# Side-chain replacements in a minibinder against NrdR

The target was the transcriptional repressor NrdR from Phenylobacterium zucineum: MRCPFCGHDETQVKDSRPSEDGAAIRRRRLCPQCEGRFTTFERVQLREITILKRSGRRTPFDRDKLARSISIALRKRPVEPERIERMISTIVRQLESMGETELPSSTIGELVMKQLKQLDDVAYVRYASVYRDFRETQDFARFLGEEGLSEAAES

The starting design was a 67-residue minibinder: SKEEILELLEELLKSGSPADRFILLDKILAKYFGFKFDEEDEEDDENYYDELNDIFGDDDDDEEDEE

Structure prediction before any mutation:
């Protein structure tokens, strides 16, 4: 890597450590020419993903909106923030692995539902009721029975 | 009791707005699963339907979108 002080191309890595959240690698570097020291961060650069709505509208994928919607669904549930963050990162990684710059909104919705089902049944039902727009009690009963919630809940 | 809950949901789902239906569902879940539901949760639920639709974009109302 080029030294930012003198422009020498052969700087040395002296220390490498993960950042606090594990999302980057922090490296301490030394320039052998000018003895300058500096720090670099290596991060994953994700592609910009566009969400294709059923209407044909295109909106950019917004990780913060997704995270907020998930946090509201998990409101007052016994799920650690680290698990929530890992869920979000897993979804983003799955979207990126598809290799497309445009993805249907249904793809994101299905991924979120899969992850919530593994984390918390209440959050799953909250999310599903809005995402699938349940209109009849039979939809709720079928959904609860299909996912096994009524057997686990025992009330 | 599960049947009574489903009957109650049926009546309210027929008459309520999508947000009102979600608020009722969340109140029932709170009672059934034993967690607290307060006024802040109700306010969050009132907006949740629109926020989720903004993310997933099932706002394909063909007419009268432009007022």
């Amino acid at each position: 890597m080029r030294c930012p002080f003198c422009g020498h191309d052969e700087t040395q890595v002296k220390d490498s450590r993960p950042s606090e959240d594990g999302a980057a690698i922090r490296r301490r570097r030394l320039c052998p020419q000018c003895e300058g020291r500096f720090t670099t961060f290596e991060r994953v650069q994700l592609r910009e993903i566009t969400i294709l709505k059923r209407s044909g509208r295109r909106t950019p994928f917004d990780r913060d909106k997704l995270a907020r919607s998930i946090s509201i669904a998990l409101r007052k549930r016994p799920v650690e923030p680290e698990r929530i963050e890992r869920m979000i990162s897993t979804i983003v990684r799955q979207l990126e692995s598809m290799g497309e710059t445009e993805l249907p909104s249904s793809t994101i919705g299905e991924l979120v539902m899969k992850q919530l089902k593994q984390l918390d049944d209440v959050a799953y039902v909250r999310y599903a009721s809005v995402y699938r727009d349940f209109r009849e009690t039979q939809d709720f009963a079928r959904f609860l029975g299909e996912e096994g919630l009524s057997e686990a809940a025992e009330s | 009791s599960k049947e009574e809950i489903l009957e109650l949901l049926e009546e309210l789902l027929k008459s309520g707005s999508p947000a009102d239906r979600f608020i009722l569902l969340d109140k029932i879940l709170a009672k059934y699963f034993g967690f607290k539901f307060d006024e802040e949760d109700e306010e969050d639920d009132e907006n949740y339907y629109d926020e989720l639709n903004d993310i997933f974009g099932d706002d394909d109302d063909d007419e009268e979108d432009e007022e």

The site was mostly helical. Target residues Ile72, Val122, Val125, Tyr127, Val130 and Phe140 offered nonpolar surface, while Arg54, Lys65, Arg68, Arg75, Lys76 and Arg126 supplied positive charge. The binder met them with three helices and an acidic tail.

All structures, and all gains, losses and neutral outcomes, were computed rather than measured. Each variant was made from, and compared with, the best design so far, called the template.

## The helical contact surface

The first variant combined Leu25→Ile, Tyr32→Met and Leu52→Ile. In the binder's second helix, Leu25 had touched target Val125 and Phe140, and Tyr32 target Ala153; in the third, Leu52 had rested on target Ser69, Tyr127 and Val130. Predicted binding improved, and this became the template. Ile25 exchanged Val125 for target Ser129 and Phe134, Met32 stayed on Ala153, and Ile52 added target Ile72. The branched isoleucines may have fitted better, though no replacement was tested separately.

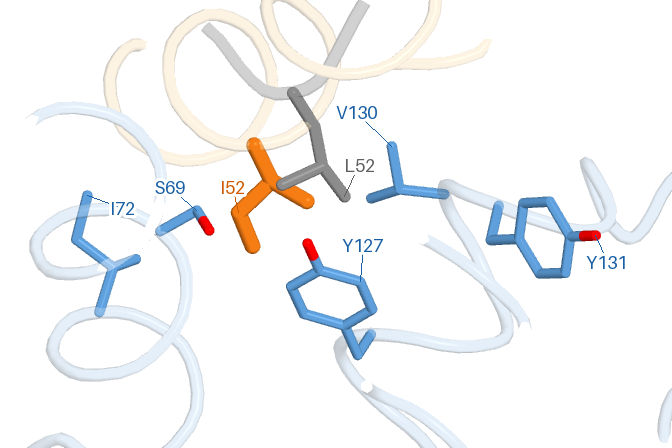
Leu52→Ile, with the old side chain gray, the new one orange, and target Ser69, Ile72, Tyr127 and Val130 blue. Dashes in these pictures mark polar contacts in a single prediction; the text follows the consensus of the predictions, so the two can differ.

Asp54→Pro altered a third-helix residue that formed salt bridges with target Lys53 and Lys65 and a backbone hydrogen bond to Lys53. The modelled interface deteriorated severely, and the binder could not be placed reliably. Proline, which lacks an amide hydrogen, probably distorted the helix.

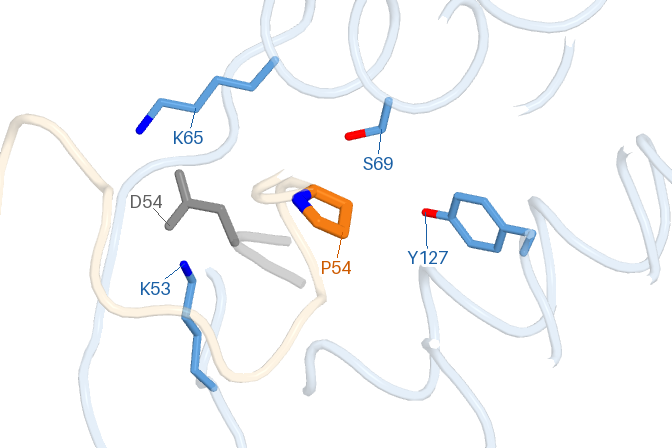
Asp54→Pro beside target Lys53 and Lys65.

Leu29→Tyr came with Asn53→Tyr, at positions touching target Val125 and Val130, respectively. By the model, this variant was far less likely to bind. No dependable pose emerged, and either ring might have crowded its valine.

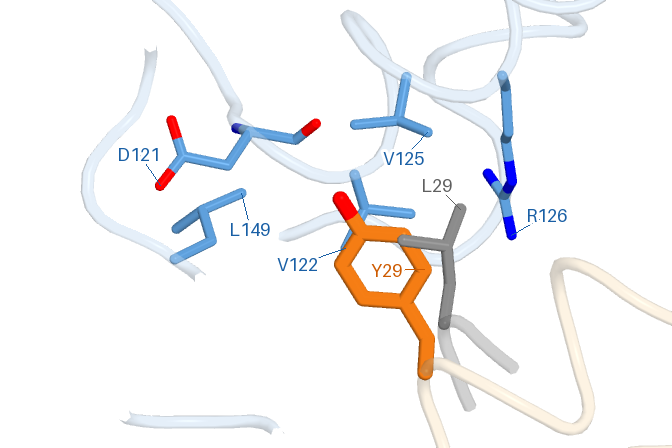
Leu29→Tyr, laid onto the template's pose, near target Val122, Val125 and Arg126.

Lys2→Phe changed a first-helix residue with no steady target partner. Predicted binding was essentially unchanged, and the template stayed. The phenylalanine found no partner either, which presumably explained the indifference.

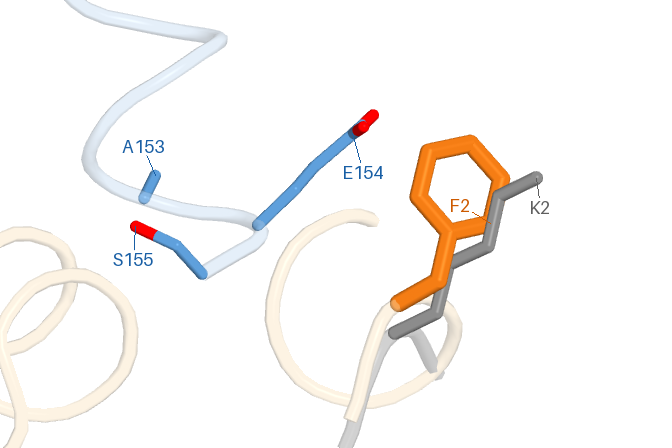
Lys2→Phe with target Ala153, Glu154 and Ser155.

Phe22→Gln removed a second-helix ring lying against target Arg126 and Val130. The modelled interaction became much weaker, with no trustworthy placement of the binder. A ring can cover both a valine and the aliphatic stem of an arginine, which polar glutamine probably could not do.

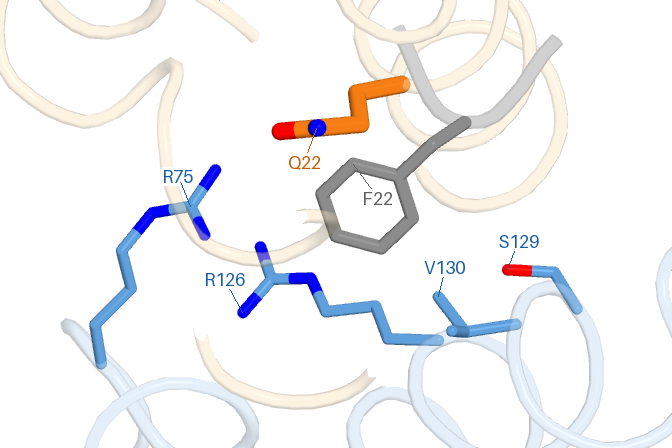
Phe22→Gln near target Arg126 and Val130.

Leu9→Phe enlarged a first-helix residue that touched target Thr137 and Phe140. It was predicted to be tolerated but was not retained. The ring kept the same partners, suggesting room for extra bulk but little reward for it.

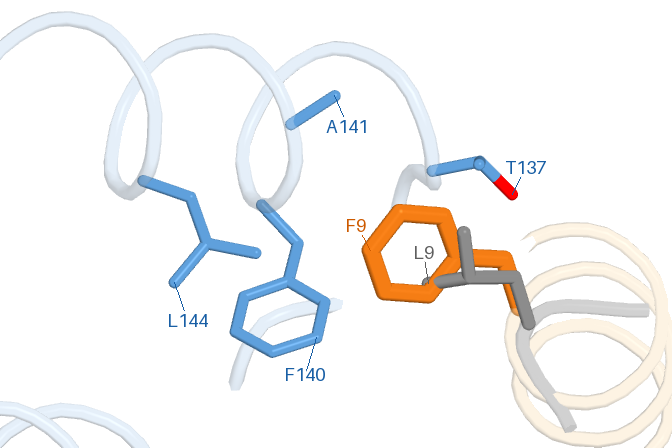
Leu9→Phe beside target Thr137 and Phe140.

Leu13→Val and Leu29→Phe replaced one leucine contacting target Glu136 and Thr137 and another contacting target Val125. Predicted binding was sharply reduced, and the pose became uncertain. Both variants with a ring at binder position 29 had now fared badly, hinting at limited space, although each carried a second replacement.

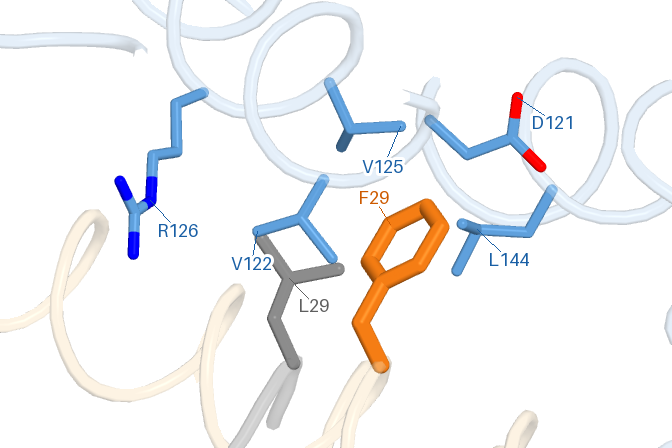
Leu29→Phe near target Val122, Val125 and Arg126.

## Helix ends and neighbouring loops

Asp54→Thr was paired with Gly57→Asn. The aspartate had bridged target Lys53 and Lys65, while the loop glycine only grazed target Lys53 and Arg54. The modelled interface improved, and both were carried forward. Thr54 kept the backbone hydrogen bond and the packing against Lys65, so the salt bridges appeared dispensable. Asn57 remained marginal, but binder Asp58 gained a hydrogen bond to target Ser55 and contact with target Arg57, perhaps reflecting a better-seated tail.

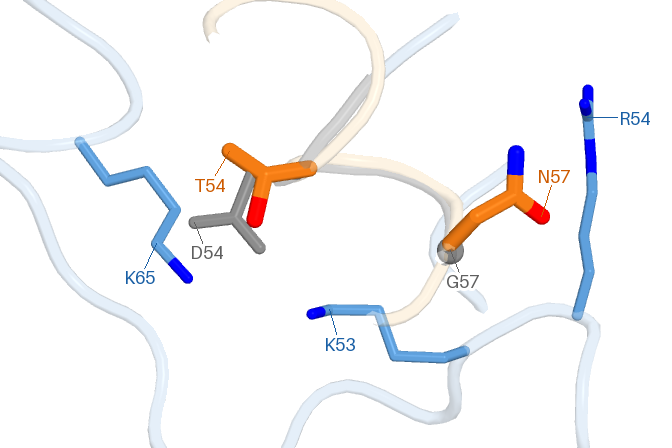
Asp54→Thr and Gly57→Asn with target Lys53, Arg54 and Lys65.

Gly16→Lys fell in the loop after the first helix, where the glycine had no lasting target contact. It was predicted to be advantageous and joined the template. The lysine had no lasting contact either, so the contacts left this gain unexplained.

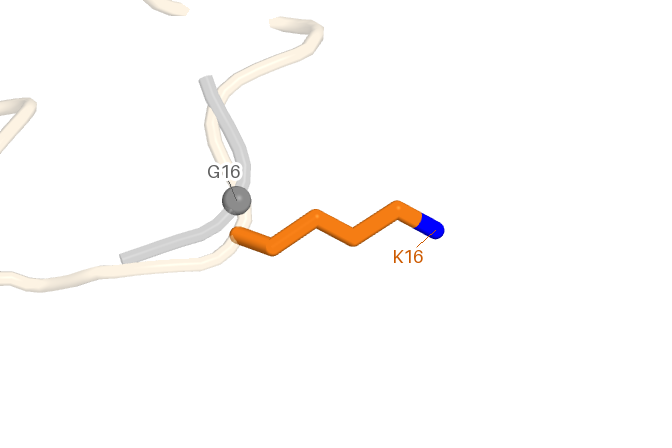
Gly16→Lys, with no target residue close enough to draw.

Leu13→Asp and Asp45→Tyr came next. The leucine had lain against target Glu136 and Thr137, and the third-helix aspartate had formed a salt bridge with target Arg75. The modelled interaction grew stronger, giving a new template. Asp13 hydrogen-bonded to the backbone and side chain of Thr137, despite the like charge of Glu136 nearby. Tyr45 lay against Arg75 and hydrogen-bonded to it, and binder Asp38 gained a salt bridge to target Lys76. Either replacement, or both, could have supplied the benefit.

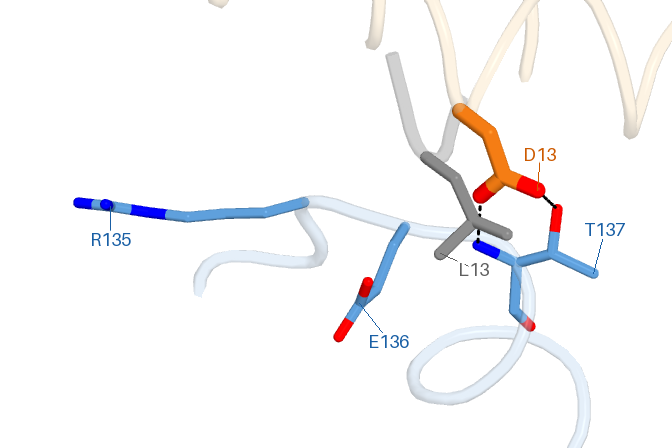
Leu13→Asp beside target Arg135, Glu136 and Thr137.

## Nonpolar patches and their charged borders

Phe33→Asn replaced a ring at the end of the second helix that covered target Asp121 and Val122. Predicted binding was reduced. Asparagine reached only Val122, and was probably too small and polar to cover this patch.

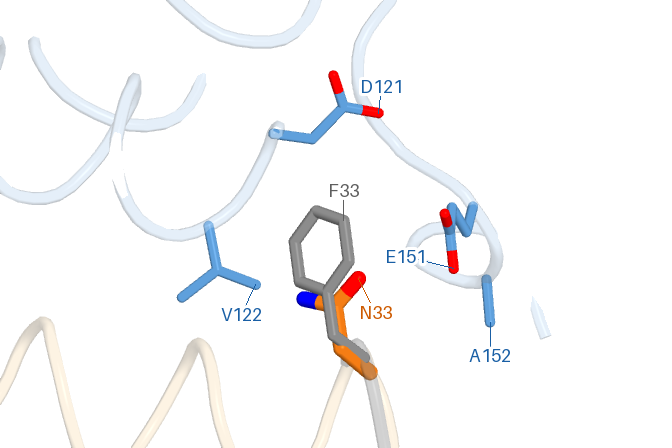
Phe33→Asn near target Asp121 and Val122.

Asp13→Ala, Phe22→Pro and Ile55→Val were made together. On the target, Asp13 had bonded to Thr137, Phe22 had covered Arg126 and Val130, and Ile55 had touched Lys65, Ser69 and Ile108. The combination was predicted to be highly damaging. Pro22 held no steady contact, and Ala13 and Val55 merely brushed the surface. All three sites loosened, so the blame could not be apportioned.

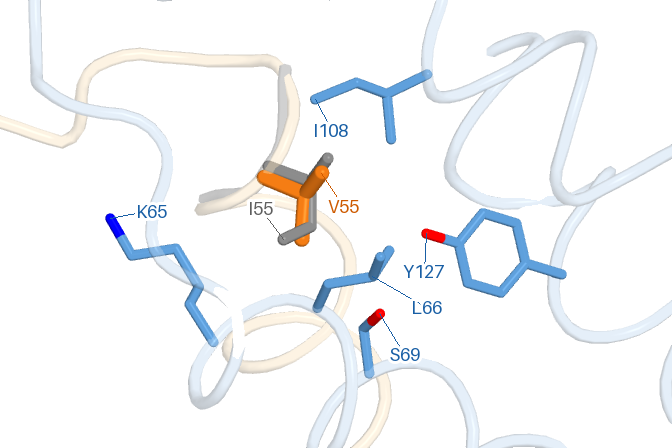
Ile55→Val among target Lys65, Ser69 and Ile108.

Another variant carried Leu9→Glu, Glu46→Pro and Tyr48→Phe. Leu9 had touched target Thr137 and Phe140, Glu46 nothing consistently, and Tyr48 target Ile72 and Arg75. Predicted binding hardly moved, and the template was kept. Glu9 retained the backbone hydrogen bond to Thr137 but lost Phe140, which binder Met32 picked up, possibly in compensation. Phe48 kept both partners, and Pro46 had none.

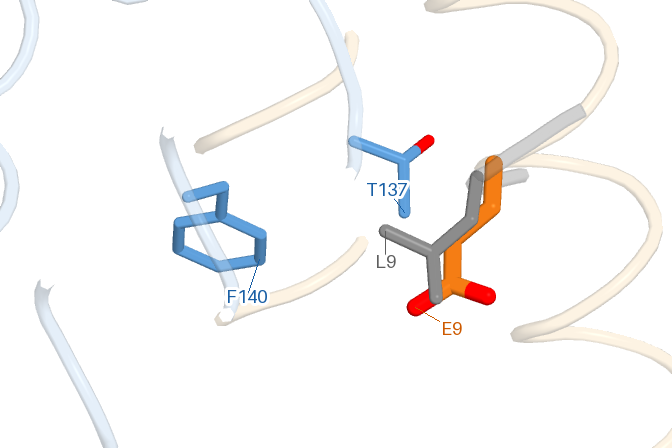
Leu9→Glu with target Thr137 and Phe140.

Leu12→Arg and Asp38→Leu altered a first-helix contact with target Glu136 and Phe140 and a loop salt bridge to target Lys76. The modelled interface deteriorated. Arg12 shifted to target Phe134, bonding to its backbone, while Leu38 scarcely reached Lys76. Losing either the nonpolar cover or the charge pair could have been responsible.

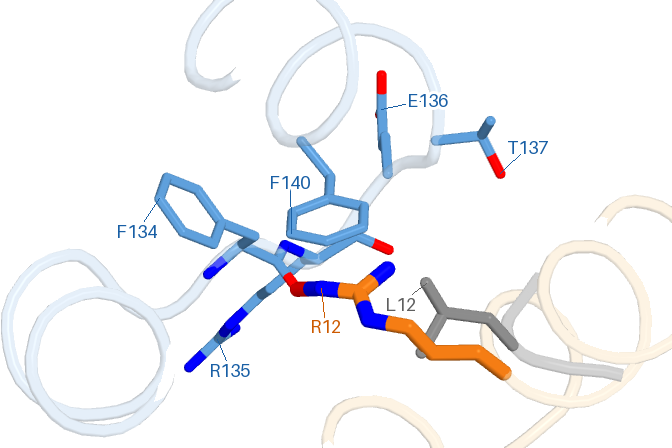
Leu12→Arg near target Phe134, Glu136 and Phe140.

Leu9→Glu, at the contact with target Thr137 and Phe140, returned alongside Leu24→Ile, at a second-helix position without a regular partner. By the model, binding was about as likely as before, and neither was adopted. Glu9 again gave up Phe140 as binder Met32 gained it, and Ile24 stayed uninvolved. Side-chain identity at position 9 seemed to matter little.

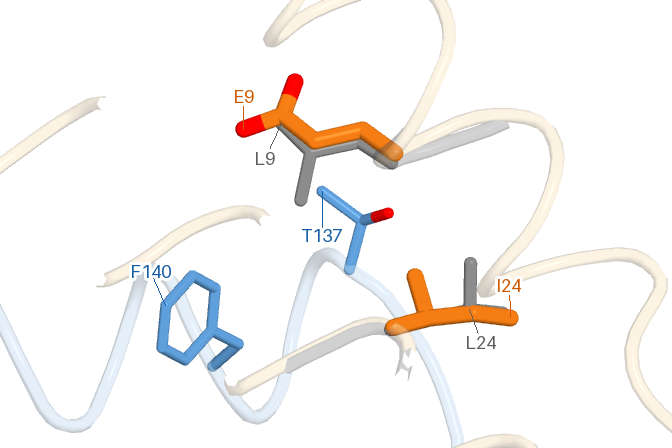
Leu9→Glu and Leu24→Ile with target Thr137 and Phe140.

## Along the third helix

Asp38→Gln and Asp41→Glu changed two acids that paired with target Lys76; Asp41 also paired with target Arg75. The modelled interaction weakened. Gln38 touched Lys76 without a salt bridge and Glu41 had no stable contact, suggesting that this basic patch had lost useful countercharge.

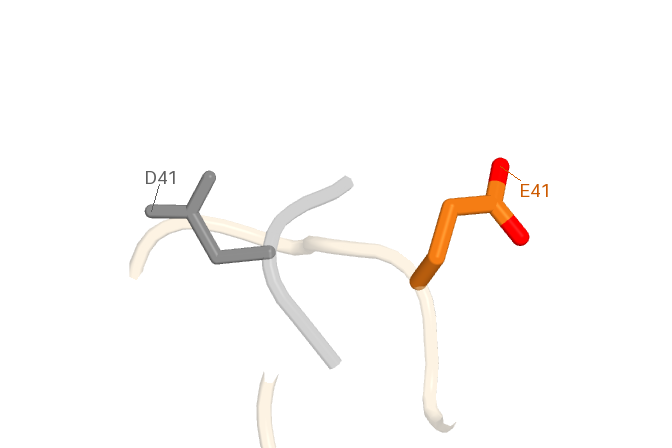
Asp41→Glu, with the old binder laid onto the new pose and no target residue close enough to draw.

Tyr48→Phe was then made alone, where the tyrosine lay against target Ile72 and Arg75. It was predicted to be neutral and was not kept. Both contacts survived, so the hydroxyl apparently added little.

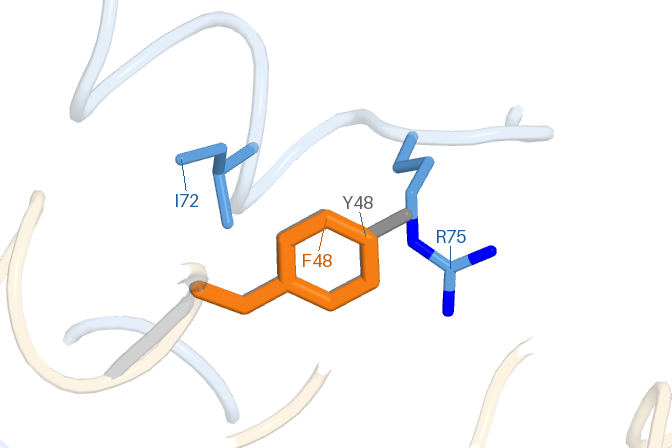
Tyr48→Phe beside target Ile72 and Arg75.

Asp41→Glu, on its own, lengthened the acid bridging target Arg75 and Lys76. Predicted binding stayed level, and the template stood. Glutamate preserved both bridges, which implied that the earlier loss came from Asp38→Gln or from the combination.

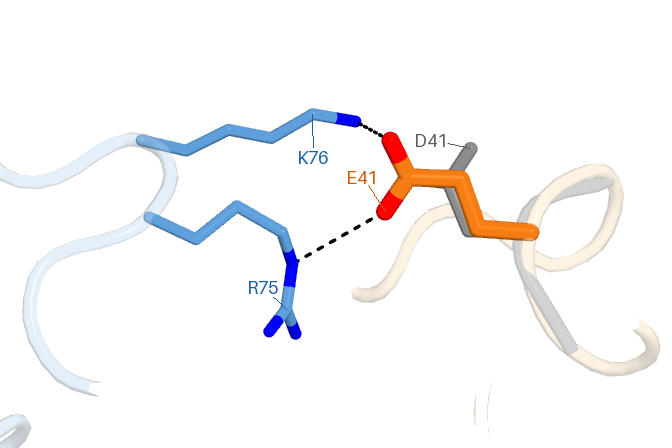
Asp41→Glu with target Arg75 and Lys76.

Ile55→Leu reshaped a side chain touching target Lys65, Ser69 and Ile108. The modelled interface was about as good, and isoleucine was retained. Leucine traded Ile108 for target Tyr127, plausibly an even exchange of nonpolar contact.

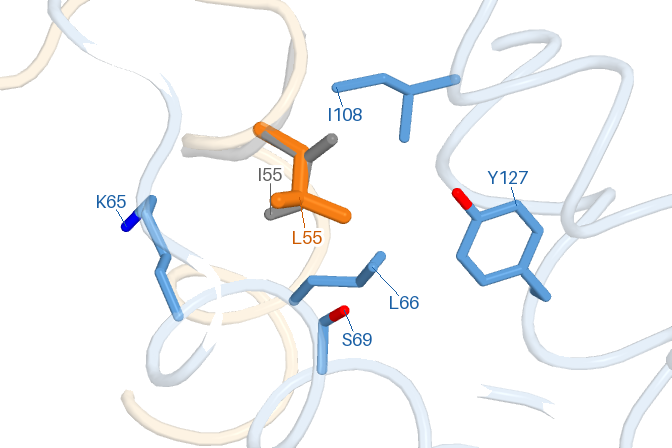
Ile55→Leu among target Lys65, Ser69, Ile108 and Tyr127.

## The whole interface

The best design carried Leu13→Asp, Gly16→Lys, Leu25→Ile, Tyr32→Met, Asp45→Tyr, Leu52→Ile, Asp54→Thr and Gly57→Asn. Its predicted binding was far better than at the start, and its interface was modelled with confidence.

Its sequence was: SKEEILELLEELDKSKSPADRFILIDKILAKMFGFKFDEEDEEDYENYYDEINTIFNDDDDDEEDEE

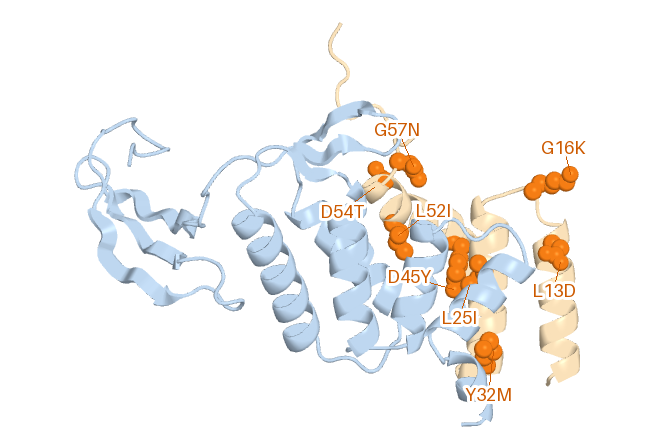
The final complex, with the target pale blue, the binder pale orange and side chains that differ from the start as orange spheres.

The predictions favored a binder with a nonpolar centre: phenylalanine at 22 against target Arg126 and Val130, and at 33 against target Asp121 and Val122. Aliphatic residues at binder positions 25, 29, 52 and 55 accompanied them, though among these only 55 was varied alone, and it accepted leucine. Binder Phe56 lay against target Tyr127 and Tyr131 but was never varied.

Around that centre, the predictions favored acids at binder positions 38 and 41 facing target Lys76 and Arg75, with either tyrosine or phenylalanine at 48. Evidence from paired replacements also supported binder Leu12 and the hydrogen-bonding Asp13, Tyr45 and Thr54, while Lys16 helped for no visible reason. The models argued against polar amides at 22 or 33 and proline at 54, and, less certainly, against rings at 29 and loss of the charge at 38.